Substitutions in a minibinder against RNA 2',3'-cyclic phosphodiesterase

The target is RNA 2',3'-cyclic phosphodiesterase from Parafannyhessea umbonata.

Target sequence: MQSNRCANFVLPVAQDVEAEATLASPGMRPSTGEGPAMERRGPLGDDTQDTEPMAHSSGDSTVTRRLFVAALPDEGVRDELVAVQNMTLPHLDHARPTSRGNLHLTLAFLGELDREREARTLEAMRRAAENVRTEEFAVELGPVGCFQKRRGSILWQGFREDGAEGREHEGSRDGMRRLAELRATLGMRLLESGAIPEPLPPFSPHMTLARGCRLRKEEREAGMDAFLAQMNEQLAARNLAAGRLGAAKMRIDAMSLMWSHHPDGGALVYTEVARVSL

Starting binder: FELELDGVKNLDDLLKELLRFMKEMKEVIKEKGDEEAAKELEELIKQYEESKDPEEKMKIVIEADRKFILKYGGDGEEVDEALELFFKFKKQ

The two are predicted to dock like this:
């Protein structure tokens, strides 16, 4: 039982950092790929955000953006994640669901990067894609879990662990190993390039469905574990009733560089600013 | 350490919670032995306390986030939520 394979044991367990989770927002993804509006207009109302305020942005390395690297679900997987939200969240007293457009699998949260470190990040993404197999792969969605927090838990969609035996040509048998390899390679290239000052934290692959989740009063005695078990039983039954032998699969065919921002001073939106195909 | 945004009803509540959050973060950094980072954050906290401009205060929080929150186990998404509330309350 060697632990030198970093991927096999990183599956979602209640964990220390929630940097990968996102707040639900109305954010529809830009439909035109990597050409997002440079600056969103300012806040609501009659304020003066009509013009580009960026006199300071002309090549100034002090201008930063909050960035992260993610794998993005396709429309079918987004539909499935929304279905999971619709099945689970009504049973909670409070929840802030992740908007459909903001659903994602975080590979690396980078924080505020200046232009130079953003460029190094893109180069690291390209090198990581070259270092792993160029063939795309798939991962299978797994149980819903949570990171329990005192003031509101993070509910997430997990992934199924790779099986000991499996269907080799489907790719999903090795999917989680390949995902971990991709993330580990990305982390190495980010560090090597200077895009990040320290190694990435351990990988806990998950897709946040909602934040601030609290059980209803009548369910608090049984606890979050019982709630999750019930929800996962219902999700398994749903998959069987729909004629699926397994859960949905998510294709991993690219890494996206995402910008976390609040256009017009409003809701949180994740905008894809670059993409590197595998 | 965590931001407590449930129950924040106005800009003053938000700015008070952000200060408490940074002070808690400073203590965590000190416990981890990074005295230089703790001194940098203490200076940001002083600037925050001296400022009377809510936008300047929010910029200080973003700077602390950039330098310390993610490195020391904070939740960058909580700061995103705080920004959303900040813009909402400024309109009022």
């Amino acid at each position: 039982m060697q632990s030198n394979r970093c991927a096999n044991f990183v599956l979602p367990v209640a964990q220390d950092v929630e940097a990968e989770a996102t707040l639900a927002s109305p954010g529809m993804r830009p439909s035109t790929g990597e050409g997002p509006a440079m600056e969103r207009r300012g806040p609501l109302g009659d304020d003066t955000q009509d013009t580009e305020p960026m006199a300071h942005s002309s090549g100034d390395s002090t201008v930063t953006r909050r960035l992260f690297v993610a794998a993005l679900p396709d429309e079918g997987v987004r539909d499935e994640l929304v279905a999971v939200q619709n099945m689970t969240l009504p049973h909670l007293d409070h929840a802030r669901p992740t908007s459909r457009g903001n659903l994602h699998l975080t590979l690396a949260f980078l924080g505020e990067l200046d232009r130079e470190r953003e460029a190094r990040t893109l180069e690291a993404m390209r090198r990581a894609a070259e270092n792993v197999r160029t063939e795309e792969f798939a991962v299978e969605l797994g149980p819903v879990g949570c990171f329990q927090k005192r003031r509101g838990s993070i509910l997430w969609q997990g992934f199924r662990e790779d099986g000991a035996e499996g269907r080799e040509h489907e790719g999903s048998r090795d999917g989680m190993r390949r995902l971990a390899e991709l993330r580990a390679t990305l982390g190495m290239r980010l560090l090597e390039s200077g895009a990040i000052p320290e190694p990435l934290p351990p990988f806990s692959p998950h897709m946040t469905l909602a934040r601030g989740c609290r059980l209803r009063k009548e369910e608090r005695e049984a606890g979050m574990d019982a709630f999750l078990a019930q929800m996962n039983e219902q999700l398994a039954a749903r998959n069987l009733a729909a004629g699926r032998l397994g859960a949905a699969k998510m294709r991993i065919d690219a890494m996206s560089l995402m910008w976390s921002h609040h256009p017009d001073g409003g809701a949180l939106v994740y905008t894809e600013v670059a993409r590197v195909s595998l | 350490f965590e931001l407590e945004l449930d129950g924040v009803k106005n800009l003053d509540d938000l700015l008070k919670e952000l200060l408490r959050f940074m002070k808690e973060m400073k203590e965590v950094i000190k416990e981890k032995g990074d005295e230089e980072a703790a001194k940098e954050l203490e200076e940001l906290i002083k600037q925050y306390e001296e400022s009377k401009d809510p936008e300047e205060k929010m910029k200080i929080v973003i700077e602390a986030d950039r330098k310390f929150i993610l490195k020391y186990g904070g939740d960058g998404e909580e700061v995103d939520e705080a920004l959303e509330l900040f813009f909402k309350f400024k309109k009022q």

All structures and effects of substitutions here are computed predictions, not measurements.

Mutant 1 carries E4->D and I62->L. Binder E4 forms a salt bridge with target R151, and I62 grazes target E112. Would these substitutions likely compromise the binder's hold?

Result: Unlikely; the predicted hold tightens, and this becomes the incumbent, the design to build on and beat. D4 keeps the bridge, L62 brushes target R66 and E112, and binder E84 hydrogen-bonds to the backbone of target L268. Neither substitution can be credited alone.

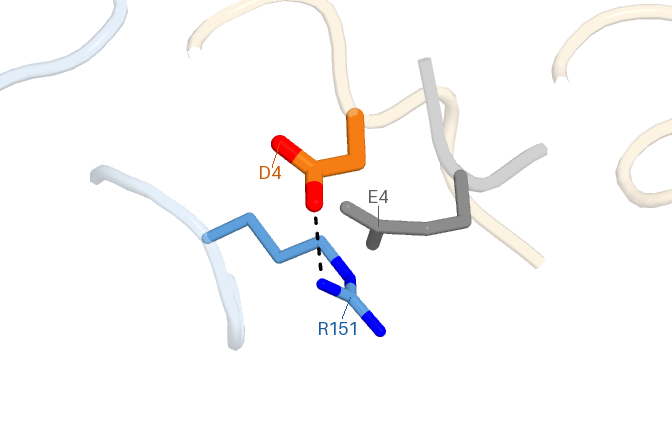
E4->D beside target R151, with the old side chain gray, the new orange and target residues blue. Throughout, dashed lines are the polar contacts of just the one model drawn; the description keeps to bonds found in a majority of the models.

Mutant 2 carries F1->M, L70->I and F87->Y. Binder F1 has no steady partner, L70 rests on target F109, and F87 on target H262 and G265. Is the binder improved?

Result: It appears so in the prediction, and all three are kept. I70 adds target L110, M1 grazes target K149, and Y87 retains its partners. Binder E78 and E81 gain bridges to target R211, which may contribute.

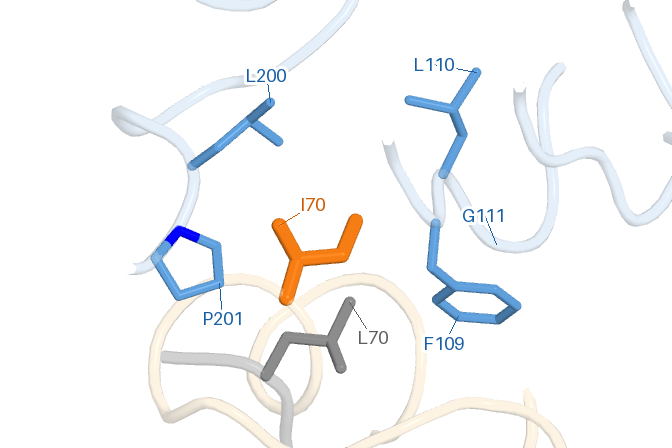
L70->I near target F109 and L110.

Mutant 3 carries R20->Q, E77->H and E84->Y. Binder R20 lies near like-charged target R151, E77 bonds with target R211 and H104, and E84 meets target H262 and A267. True or false: this mutant would outperform the incumbent?

Result: False, it is predicted to underperform. Q20 lacks steady contact, H77 moves onto target F68, F109 and Y270, and Y84 adds target G266. Target R211 loses its bridges to binder positions 77, 78 and 81, a plausible cost.

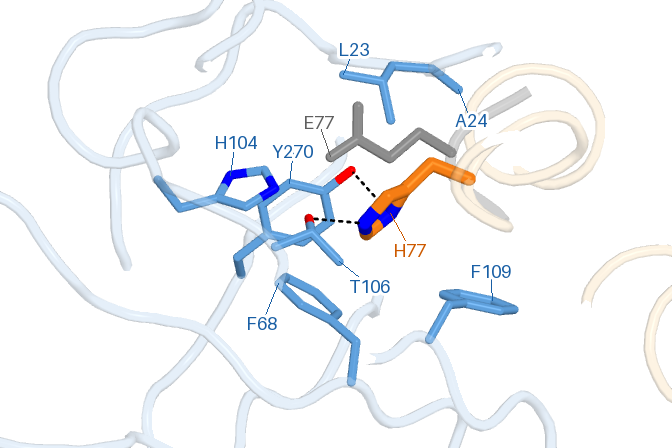
E77->H near target F68, F109 and Y270, with the old binder overlaid on the new pose.

Mutant 4 carries F21->Y and G76->P. Binder F21 makes no lasting contact, while G76, in helix 4, hydrogen-bonds through its backbone to target R66. How is the bound state affected?

Result: The modelled bound state is stabilised, and both are kept. P76 preserves the bond and settles against target F109, while Y21 remains unengaged. Proline may help by stiffening the helix start and offering a nonpolar ring, though it is not tested alone.

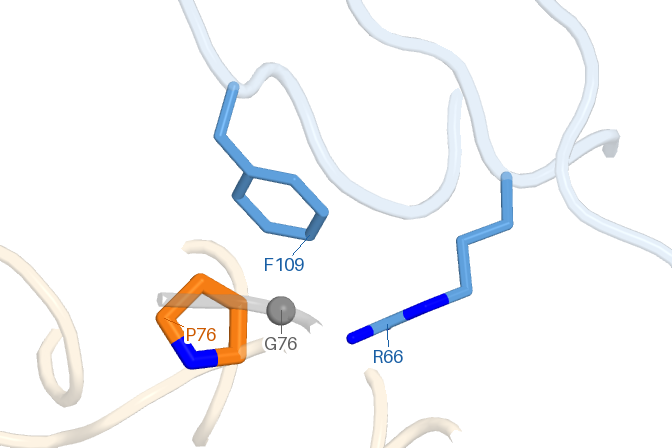
G76->P beside target R66 and F109.

Mutant 5 carries R66->Y and E78->Q. Binder R66, in helix 3, sits near like-charged target R117, and E78 pairs with target K149. Gain, loss or no change?

Result: A predicted loss. Y66 lies against target L110, G111 and P197 and hydrogen-bonds to R117. However, Q78 gives up the salt bridge and binder K71 no longer rests on target E198, which may outweigh those additions.

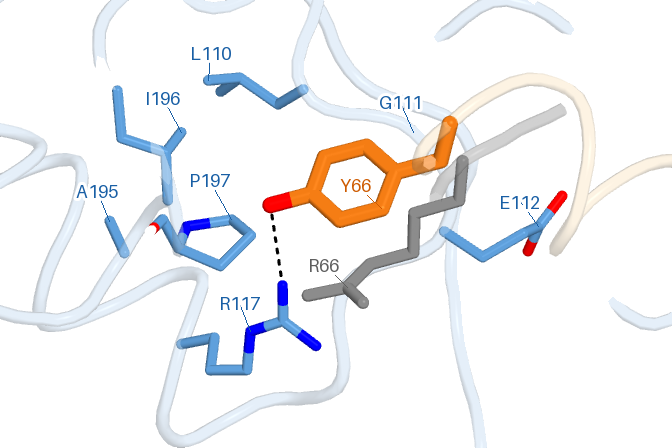
Binder R66->Y among target L110, R117 and P197.

Mutant 6 carries D4->N, G74->I and P76->T. Binder D4 pairs with target R151, loop residue G74 has no steady partner, and P76 meets target R66 and F109. Is this bad news for binding?

Result: Yes, predicted binding suffers. N4 loses the bridge, I74 finds no partner, and T76 keeps proline's contacts. Replacing glycine and proline may disfavor the turn into helix 4.

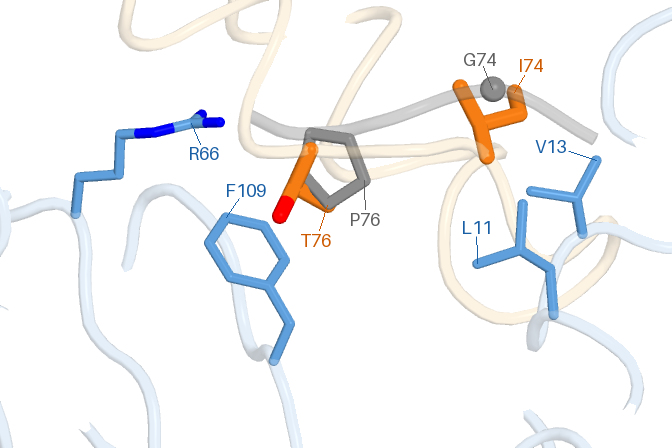
P76->T and G74->I with target L11, R66 and F109.

Mutant 7 carries only D75->N. Binder D75, in the loop before helix 4, bridges target K149 and R211. Would this likely weaken the hold?

Result: Yes, the computed hold weakens. N75 merely skims target K149 and I154. Asparagine is nearly the same size but neutral, so the negative charge is probably what matters.

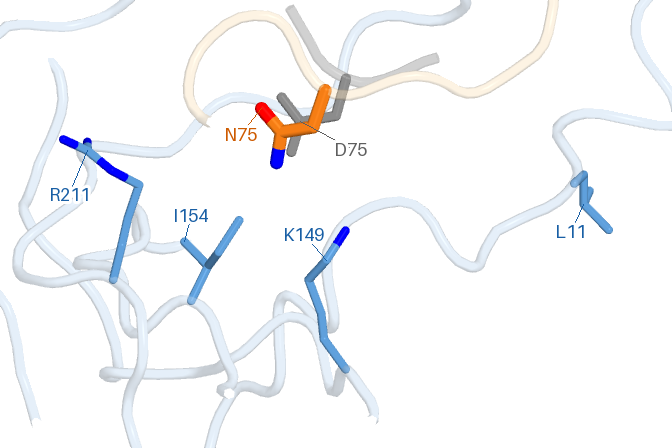
D75->N near target K149, I154 and R211.

Mutant 8 carries D4->E, restoring the starting residue where binder D4 pairs with target R151. Does this improve the binder?

Result: It appears not; predicted binding is about the same, and D4 stays. E4 pairs with target R150 instead, apparently an even trade. This hints that I62->L mattered more in mutant 1.

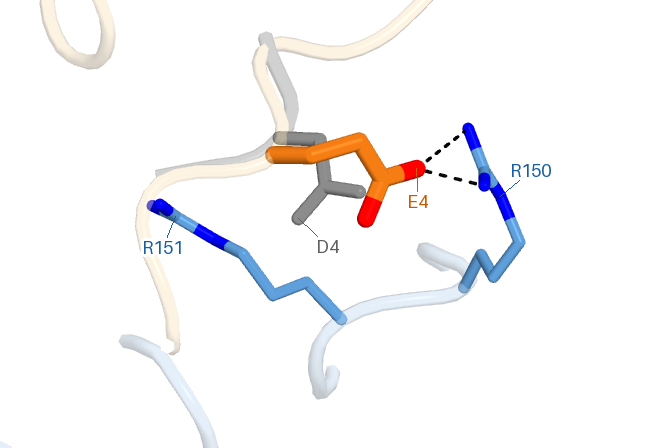
D4->E beside target R150 and R151.

Mutant 9 carries R66->P, removing the binder's positive charge near target R117. True or false: it would bind better than the incumbent?

Result: False, the two roughly tie in the prediction, so arginine stays. P66 contacts target F109 and G111. Any relief from repulsion may be offset by proline's strain on helix 3.

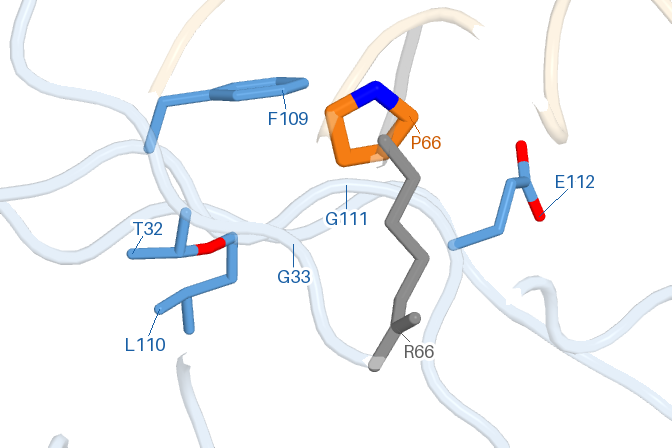
Binder R66->P near target F109 and G111, with the old binder overlaid on the new pose.

Mutant 10 carries E2->D, L62->H and V79->Q. Binder E2 touches target K149 and hydrogen-bonds to the R150 backbone, L62 leans on target E112, and V79 on target R66. How would you characterise the impact on the bound state?

Result: The modelled complex is greatly destabilised and takes a different pose. D2 bridges target K149 and R151, H62 disengages, and Q79 only grazes target R66. Lost packing at 62 and 79 may be responsible.

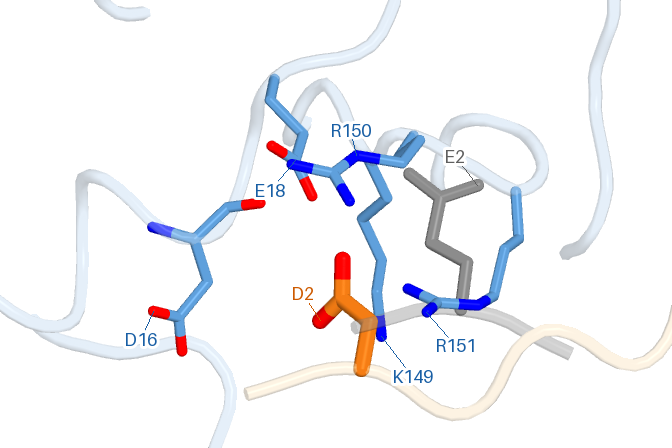
E2->D beside target K149, R150 and R151.

Mutant 11 carries D4->E, E77->M and E84->D. Binder D4 pairs with target R151, E77 with target R211, and E84 rests on target H262 and A267. Gain, loss or no change?

Result: A large predicted loss. E4 switches to target R150, D84 hydrogen-bonds to target H262, and M77 touches target R211, which loses its bridges to binder positions 77 and 81. Since D4->E alone is neutral, suspicion falls on 77 and 84, both also changed in mutant 3.

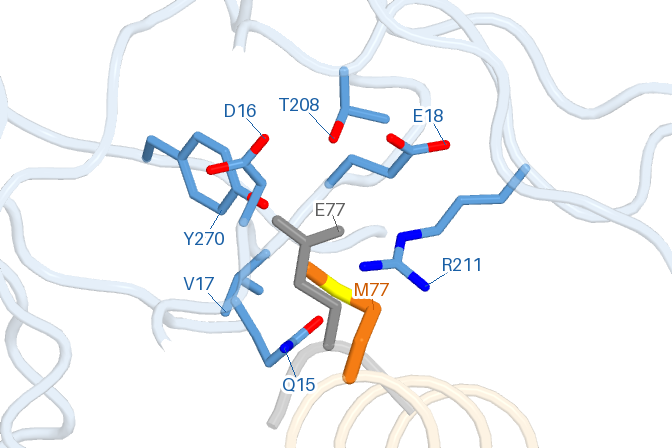
E77->M near target T208, R211 and Y270.

Mutant 12 carries D4->Q, neutralising the binder residue paired with target R151. Is that bad news for binding?

Result: No, the prediction is neutral, and the incumbent stays. Q4 only brushes target R150 and R151, while binder D6 moves against R151. The bridge from position 4 seems dispensable.

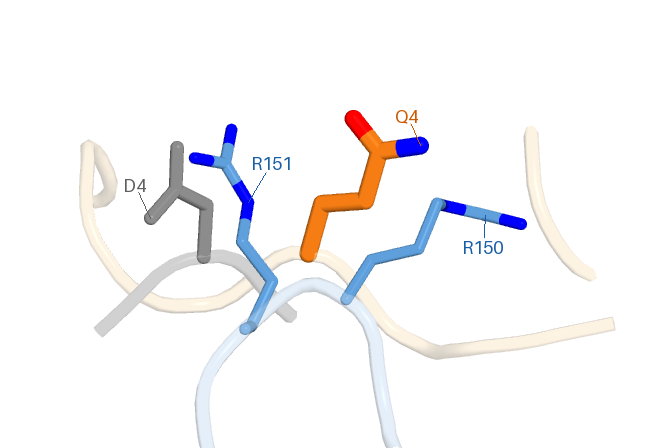
D4->Q beside target R150 and R151.

Mutant 13 carries L62->R and V79->Q. Binder L62 contacts target E112, and V79 target R66. Would the pair likely compromise the hold?

Result: Yes, the hold is expected to loosen. R62 bridges target E112 but approaches like-charged target R66, which Q79 scarcely reaches. Mutant 10 also makes both positions polar, suggesting that at least one prefers a nonpolar side chain.

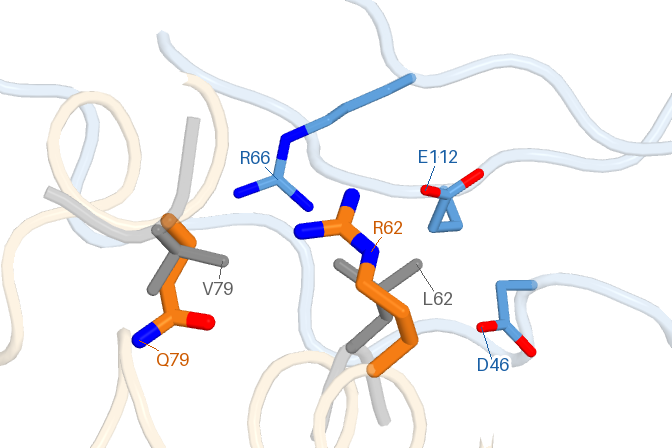
L62->R and V79->Q with target R66 and E112.

Mutant 14 carries L62->V and R66->Y. Binder L62 lies against target E112, and binder R66 near target R117. Is the binder improved?

Result: It appears not; predicted binding worsens. V62 still meets target E112, and Y66 repeats its contacts from mutant 5. Binder K71 again loses its packing against target E198, so tyrosine may displace helix 3, although it is never tested alone.

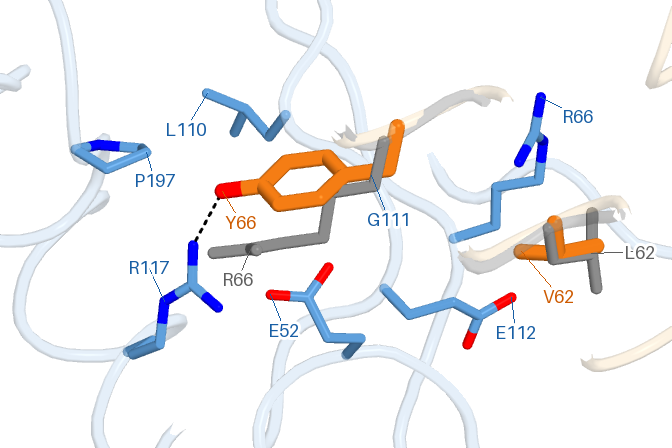
Binder R66->Y and L62->V near target E112, R117 and P197, with the old binder overlaid on the new pose.

Mutant 15 carries only V79->M. Binder V79, in helix 4, sits against target R66. True or false: this mutant would outperform the incumbent?

Result: True, by a large predicted margin, and M79 is kept. It still lies against target R66, which loses its bridge to binder D65, while binder R66 gains a hydrogen bond to the backbone of target L110. Long, flexible methionine may fit the arginine's hydrocarbon stem better, but the contacts hardly explain so large a gain.

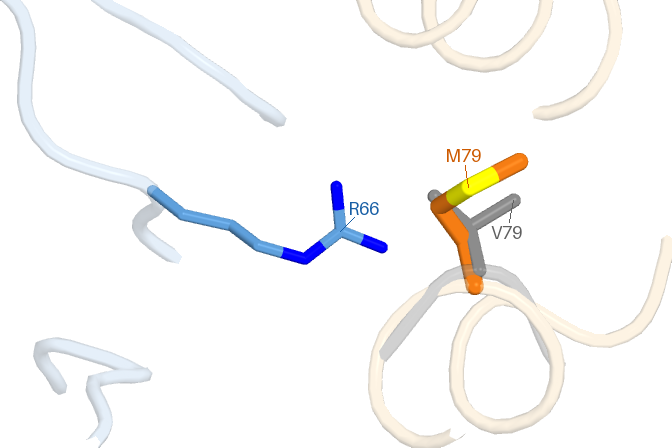
V79->M beside target R66.

Mutant 15 is the best design, predicted to bind far better than the start. It carries F1->M, E4->D, F21->Y, I62->L, L70->I, G76->P, V79->M and F87->Y.

Final binder: MELDLDGVKNLDDLLKELLRYMKEMKEVIKEKGDEEAAKELEELIKQYEESKDPEEKMKIVLEADRKFIIKYGGDPEEMDEALELFYKFKKQ

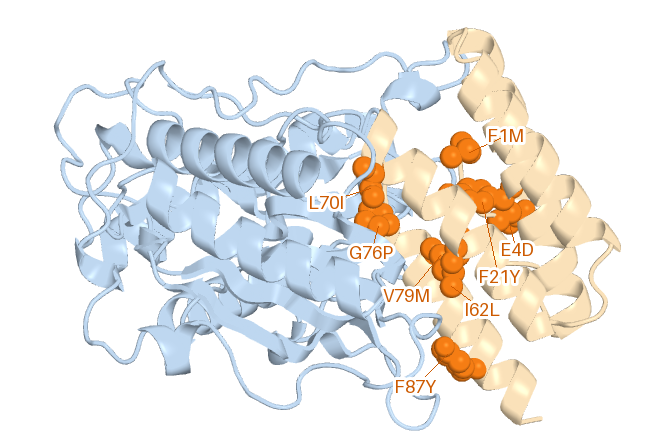
The final complex, with the target pale blue, the binder pale orange and substituted side chains as orange spheres.

The predictions favor an acidic helix 4 and preceding loop facing the target's basic residues. Binder D75, bridging target K149 and R211, has the clearest support. Binder E77, E78, D80 and E81 extend that network, which also takes in target R66 and R96.

They also favor nonpolar packing beside those charges, above all methionine at binder position 79 against target R66. Binder P76, L62 and I70 fit this pattern, though each arrives with other substitutions. Position 4 accepts aspartate, glutamate or glutamine, and position 66 arginine or proline. Avoid neutralising binder D75 and, on the weaker evidence of combined substitutions, replacing E77, E78 or E84, altering the G74 and P76 turn, placing tyrosine at 66, or making 62 and 79 polar.